# Tuning a nanobody against the SEC14-like protein 5 GOLD domain

Target, the GOLD domain of human SEC14-like protein 5: SETYHSASVLRGAPHEVAVEILEGESVITWDFDILRGDVVFSLYHTKQAPRLGAREPGTRASGQLIDKGWVLGRDYSRVEAPLVCREGESIQGSHVTRWPGVYLLQWQMHSPPSSVACSLPGVDDVLTALHSPGPKCKLLYYCEV

Starting nanobody (VHH): EVQLVESGGGVVQPGGSLRLSCAASGFTFSDYKMYWYRQAAGIERELIASINNRGPVYYVDSVKGRFTISRDNSENTMYLQMNSLRAEDTGLYYCARTQYSGPGKITRANPENFYWGQGTLVTVSS

Here is the predicted structure of the unmutated complex.
Amino acid sequence: SETYHSASVLRGAPHEVAVEILEGESVITWDFDILRGDVVFSLYHTKQAPRLGAREPGTRASGQLIDKGWVLGRDYSRVEAPLVCREGESIQGSHVTRWPGVYLLQWQMHSPPSSVACSLPGVDDVLTALHSPGPKCKLLYYCEV
Amino acid sequence: EVQLVESGGGVVQPGGSLRLSCAASGFTFSDYKMYWYRQAAGIERELIASINNRGPVYYVDSVKGRFTISRDNSENTMYLQMNSLRAEDTGLYYCARTQYSGPGKITRANPENFYWGQGTLVTVSS
């Protein structure tokens, strides 16, 4: 049986999954749980190839895929409103594609609006802070076409 | 009415095995993602495994390789096979279901709003 994937999201380093759609009117589905921190989920479409390593057959590319030189609205476009997802939430959704090309699921760190001090570390959080560039969000996800 | 009833807990020696069941009623079981949580004394509930309605599973690292989650949609039942049990596995085990599920919609569920069973106690002691 297929398993959920684990991802970490760091400040300035979103986690992204590329799904290639060869024919329009496909359905992309997602199911994710926010284990730590708050994230913003977005879905984008592009006809351009994302910056990727080798891609295996039947496998989706993942990592930090949107090129920093890309301009939203020119090089890629938003196809779902961004969704703020809070720690402990479980999110399921789908999108019916209108166009072929590459769809990008993106999770990026959400800045806390007014409660910066509520980010109290445990022992594991402290160790993570010593070995990473900043706070870290974690999620589990599954997507399919 | 949504109901989740856990069973199969008990007292077992370290290294032993137990199989937990979660009998579900009051909803279309095959449409929902299901979860197992556990709670040791003095600790918040911890997600230990989940199973998507299409089959994908998750395990927390501390149980990976020892526990197996499964579901039988024809019997409206989810299972947790627990092998190689350790003292730190002692606790109250809950099954849970999200408040919302379904393809074609963006849904959001907070664990405080999940449907929860009453729990079944697992004690691992020599």

The site is mostly β-strand. The binder's CDR3 runs along target Ser90 to Ser94, largely through backbone hydrogen bonds. CDR1 faces the target's acidic Asp31 and Asp33, while CDR2 covers target Tyr4, Leu140 and Tyr142 and reaches Glu144. Numbering is sequential along each chain, with no antibody scheme applied.

All structures and changes in binding here are computed predictions, not measurements. Each candidate carries one or two binder mutations and is compared with the template, the best design so far.

## Candidate 1: Thr107 and Arg108

With valine in place of Thr107 and tyrosine in place of Arg108, both in CDR3, the candidate is inferior by the score. Arg108 forms a salt bridge with target Glu89 and a hydrogen bond to the backbone of target Val84; tyrosine only rests against Glu89. The backbone at 107 switches partners from target Gln92 to Ser90, and binder Tyr35 loses its hydrogen bonds. Lost charge pairing and a shifted loop are plausible causes, though neither mutation is tested alone.

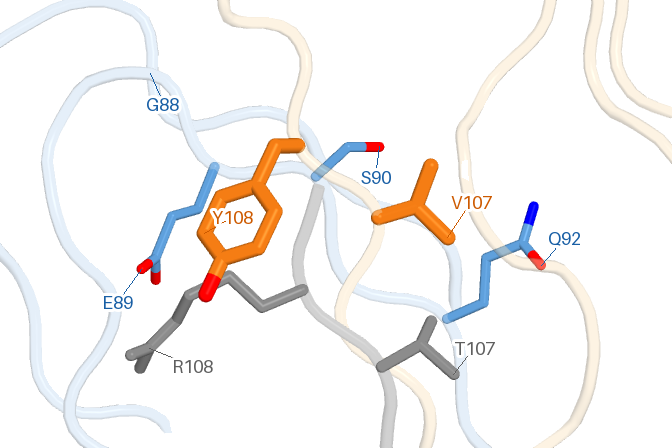
Valine in place of Thr107 and tyrosine in place of Arg108, with the old binder laid onto the new pose, old side chains gray, new ones orange, and target Gly88, Glu89, Ser90 and Gln92 blue. Throughout, dashed lines are the polar contacts of just the one model drawn; some don't hold up in repeat predictions, and the text doesn't count them.

## Candidate 2: Gly104 and Ile106

Threonine in place of Gly104 and leucine in place of Ile106 leave the score about level. In CDR3, Thr104 adds backbone pairing with target Ser94, while Leu106 keeps isoleucine's contact with target Leu83 but not with Trp30. Binder Lys105 gains a salt bridge to target Glu80. Gains and losses may cancel, and the template stays.

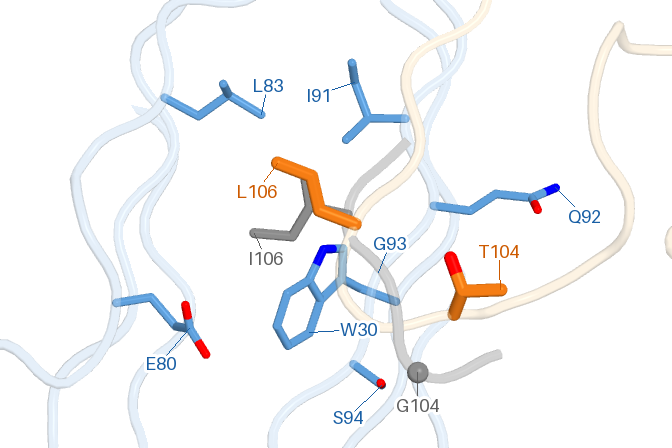
Threonine in place of Gly104 and leucine in place of Ile106, with target Trp30, Glu80, Leu83 and Ser94.

## Candidate 3: Thr107

Isoleucine in place of Thr107 roughly ties with the template. The backbone bond to target Gln92 persists, and the larger side chain now leans on that residue. This extra nonpolar contact with a polar partner seems worth little, and the mutation is dropped.

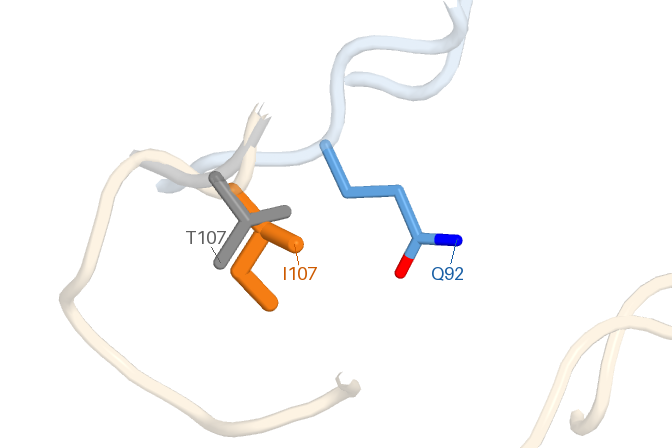
Isoleucine in place of Thr107, beside target Gln92.

## Candidate 4: Thr107

The score is also essentially unchanged with tyrosine in place of Thr107. Tyrosine keeps the backbone pairing, lies against target Gln92 and adds a hydrogen bond to it. Meanwhile, binder Arg108 and Pro111 lose close packing with target Glu89 and Gly88 respectively, which may offset the gain. The starting design remains the template.

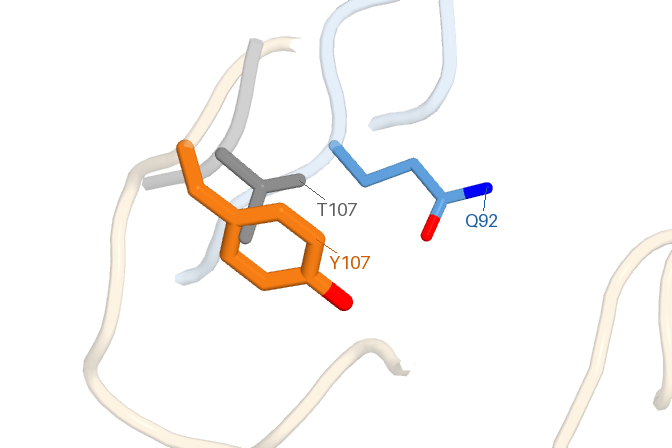
Tyrosine in place of Thr107, beside target Gln92.

## Candidate 5: Thr107

Glycine in place of Thr107 is slightly superior by the score and enters the template. The backbone bond to target Gln92 is the same, so the contacts do not explain the gain. Glycine's flexibility might let the loop settle more easily. Together with isoleucine and tyrosine, it suggests that this position works mainly through its backbone.

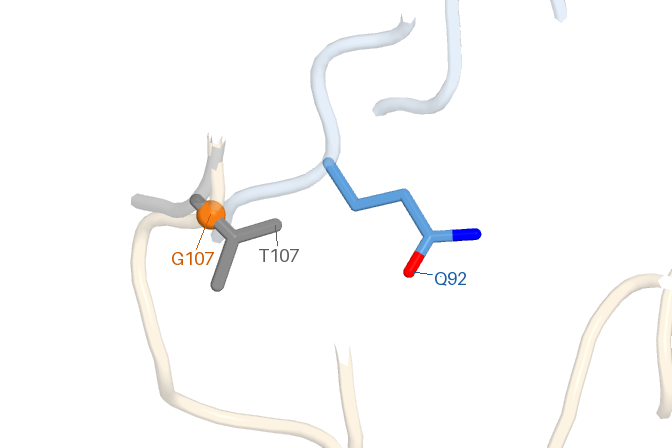
Glycine in place of Thr107, beside target Gln92.

## Candidate 6: Asn53 and Pro111

Serine in place of Asn53 and arginine in place of Pro111 give a candidate that is superior by the score, and both carry forward. Position 53, in CDR2, has no consistent target contact before or after. In CDR3, Arg111 keeps proline's contact with target Gly88 and adds a backbone hydrogen bond to it. Binder Ser101, Asn110 and Phe114 also gain contacts with target Gln92, Glu87 and Ser90 respectively, although binder Lys33 and Asn52 lose some hydrogen bonding.

Proline has no backbone NH to donate, so replacing it plausibly extends the pairing along the target. A contribution from Ser53 cannot be excluded.

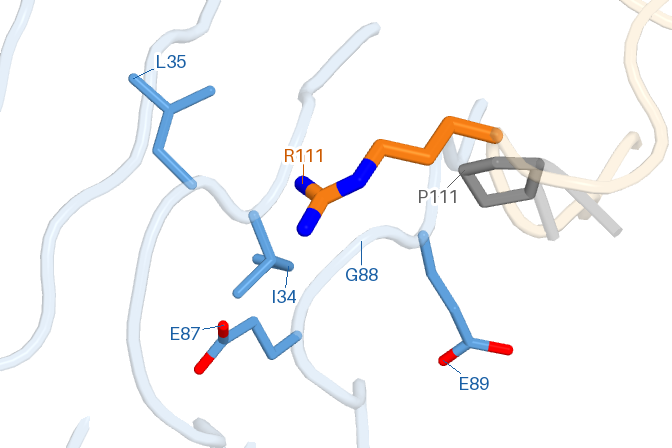
Arginine in place of Pro111, with target Leu35, Glu87, Gly88 and Glu89.

## Candidate 7: Tyr58 and Ser101

Phenylalanine in place of Tyr58, combined with glutamine in place of Ser101, is inferior by the score. The CDR2 ring still sits against target Tyr4 and Leu140 without its hydroxyl. In CDR3, Ser101 has a backbone hydrogen bond with target Gln92, whereas glutamine hardly reaches that residue. Binder Val57 and Gly104 also lose bonds to target Glu2 and Ser94 respectively. The longer side chain at 101 may disturb the loop, but either mutation could be responsible, and neither is kept.

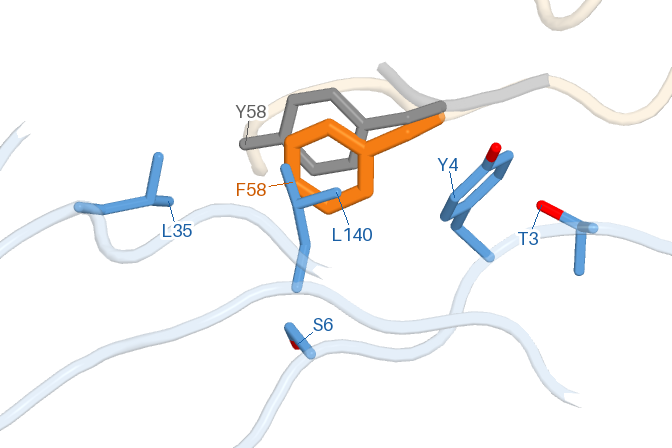
Phenylalanine in place of Tyr58, with target Tyr4, Ser6, Leu35 and Leu140.

## Candidate 8: Arg54 and Pro56

Lysine in place of Arg54 and isoleucine in place of Pro56, both in CDR2, make little difference to the score. Lysine preserves the salt bridge to target Glu144, suggesting that either positive side chain serves. Isoleucine covers target Glu2, Tyr4 and Tyr142 as proline does and adds Thr3, but binder Val57 loses its backbone bond to Glu2. The template is unchanged.

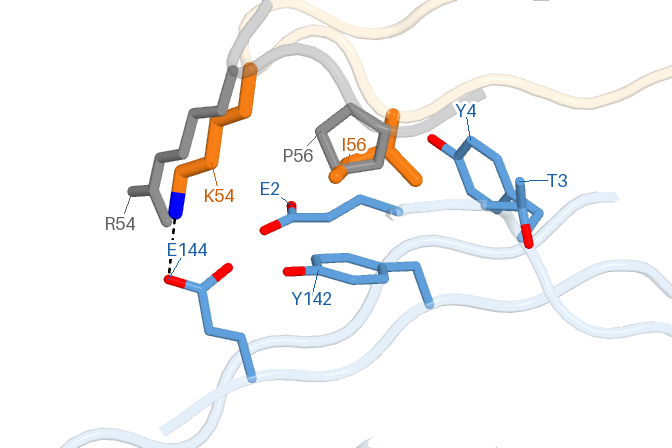
Lysine in place of Arg54 and isoleucine in place of Pro56, with target Glu2, Thr3, Tyr4, Tyr142 and Glu144.

## Candidate 9: Lys33

By the score, arginine in place of Lys33 is slightly superior, and it joins the template. Either residue at this CDR1 position lies against target Tyr4 and forms salt bridges with target Asp31 and Asp33. Arginine's broad guanidinium group may span the acidic pair more comfortably, although no new contact accounts for the gain.

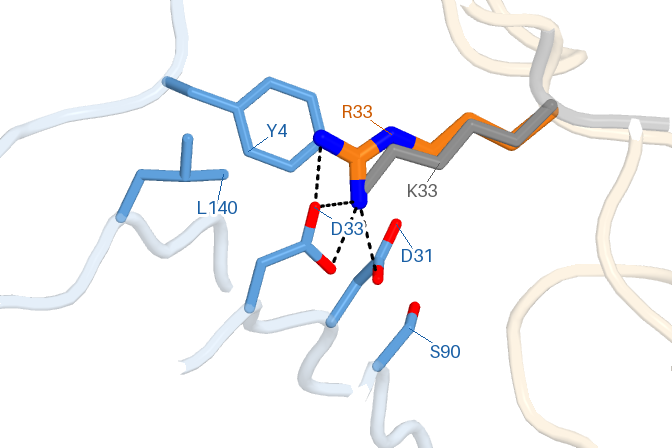
Arginine in place of Lys33, with target Tyr4, Asp31 and Asp33.

## Candidate 10: Ala109

Serine in place of Ala109 scores on a par with the template and is not retained. This CDR3 position keeps its backbone pairing with target Ser90, and the hydroxyl finds no target partner. Binder Tyr100 loses its hold on Ser90, while binder Asn110 gains contact with target Glu89, perhaps compensating.

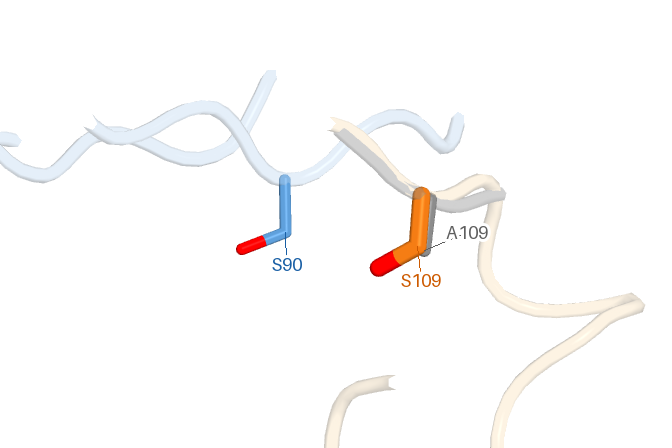
Serine in place of Ala109, beside target Ser90.

## Candidate 11: Ala109

Glutamine in place of Ala109 comes out inferior by the score. It keeps the backbone pairing with target Ser90 and even adds a hydrogen bond to target Gln92, but binder Tyr35 and Tyr100 both lose hydrogen bonds to Ser90. Serine also disrupts Tyr100 without a penalty, so glutamine's bulk and the further loss at Tyr35 are likelier explanations. Alanine stays.

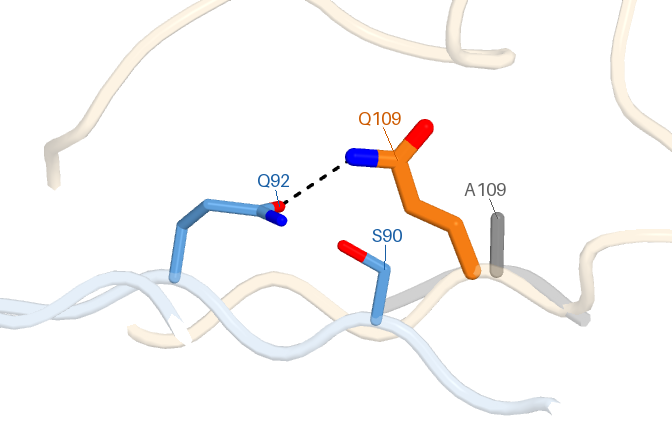
Glutamine in place of Ala109, with target Ser90 and Gln92.

## Candidate 12: Gly104 and Arg108

With tyrosine in place of Gly104 and lysine in place of Arg108, the candidate is far inferior by the score and is discarded. In the template, the Gly104 backbone bonds to target Ser94, and Arg108 engages target Val84, Glu89 and Ile91. The new complex is too uncertain for its contacts to be read. Tyrosine might be too large where threonine is tolerated, or lysine might fail to reproduce arginine's hydrogen bonding, but both ideas are conjecture.

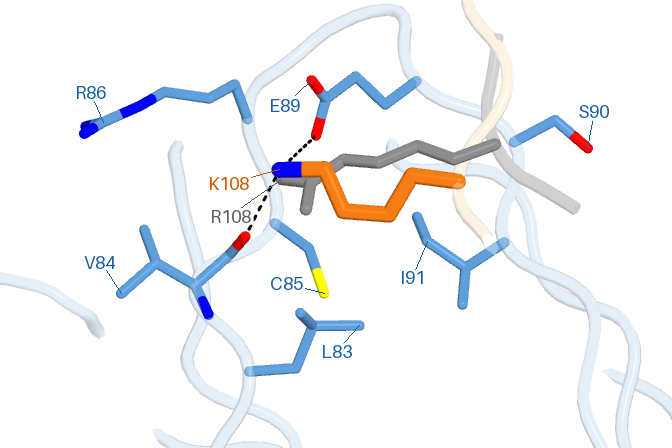
Lysine in place of Arg108, with target Val84, Glu89 and Ile91.

## Candidate 13: Ser101

Aspartate in place of Ser101 is inferior by a wide margin in the score, so serine remains. The backbone bond with target Gln92 survives, but binder Tyr35 and Tyr58 lose packing against target Asp33 and Tyr4 respectively, and binder Tyr100 loses its bond to the backbone of target Ser90. Added negative charge may suit this acidic site poorly, though the local contacts do not explain so large a drop.

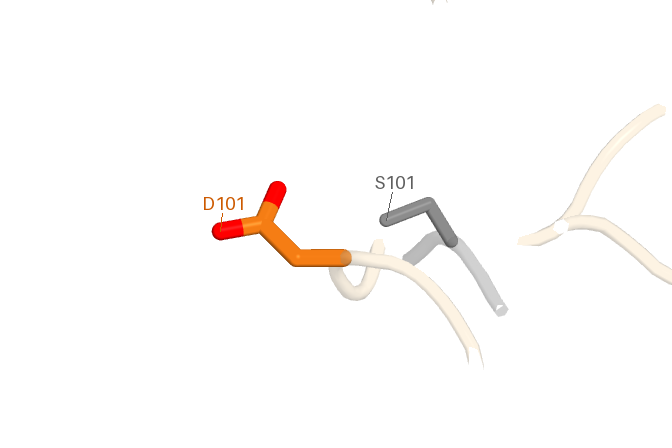
Aspartate in place of Ser101, with no target residue close enough to draw.

## Candidate 14: Pro103

Leucine in place of Pro103 is superior by the score and is kept. Proline only grazes target Gln92, and leucine has no lasting target contact, so the effect appears indirect. Nearby in CDR3, Lys105 gains backbone pairing with target Ser94, while backbone bonds from binder Gly104 to Ser94 and from binder Gly102 and Lys105 to target Gln92 disappear. Removing proline's rigid ring may let the loop align better with the target strand.

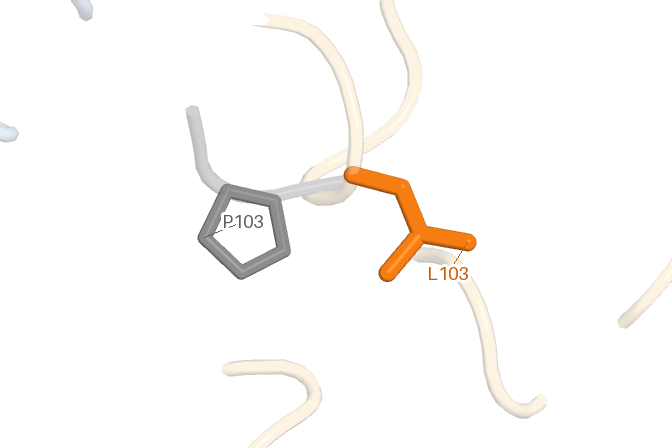
Leucine in place of Pro103, with the old binder laid onto the new pose and no target residue near enough to draw.

## The final design

The best design is candidate 14: EVQLVESGGGVVQPGGSLRLSCAASGFTFSDYRMYWYRQAAGIERELIASINSRGPVYYVDSVKGRFTISRDNSENTMYLQMNSLRAEDTGLYYCARTQYSGLGKIGRANRENFYWGQGTLVTVSS

It differs from the start by Arg33, Ser53, Leu103, Gly107 and Arg111. It is far superior to the starting design by the score, and its interface is predicted with confidence. In this model, binder Arg111 also forms a salt bridge with target Glu87.

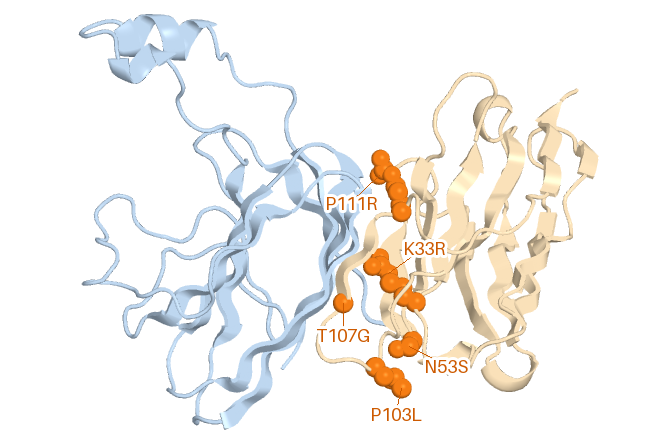
The whole final complex, with the target pale blue, the binder pale orange and side chains that differ from the start as orange spheres.

## What this target wants from a binder

The predictions favor a CDR3 that pairs backbone to backbone with the target: binder Lys105, Gly107, Ala109 and Arg111 meet target Ser94, Gln92, Ser90 and Gly88 respectively. They lean toward glycine at 107, a small residue at 109 and serine at 101. Leucine is preferred to proline at 103, and arginine probably is at 111.

They also favor positive side chains opposite the target's acids: arginine at binder position 33 for Asp31 and Asp33, arginine or lysine at 54 for Glu144, and arginine at 108 for Glu89. Aromatic residues complete the modelled interface, with binder Tyr58 against target Tyr4 and Leu140, and binder Tyr35 and Tyr100 around target Ser90.

For predicted binding, avoid aspartate at 101 and glutamine at 109. Be wary of replacing Arg108, or of using tyrosine at 104, glutamine at 101 or phenylalanine at 58, though that evidence comes only from paired mutations. Extra side-chain contact with target Gln92 brings no predicted benefit in these candidates, so judge any new contact by what happens to the rest of the interface.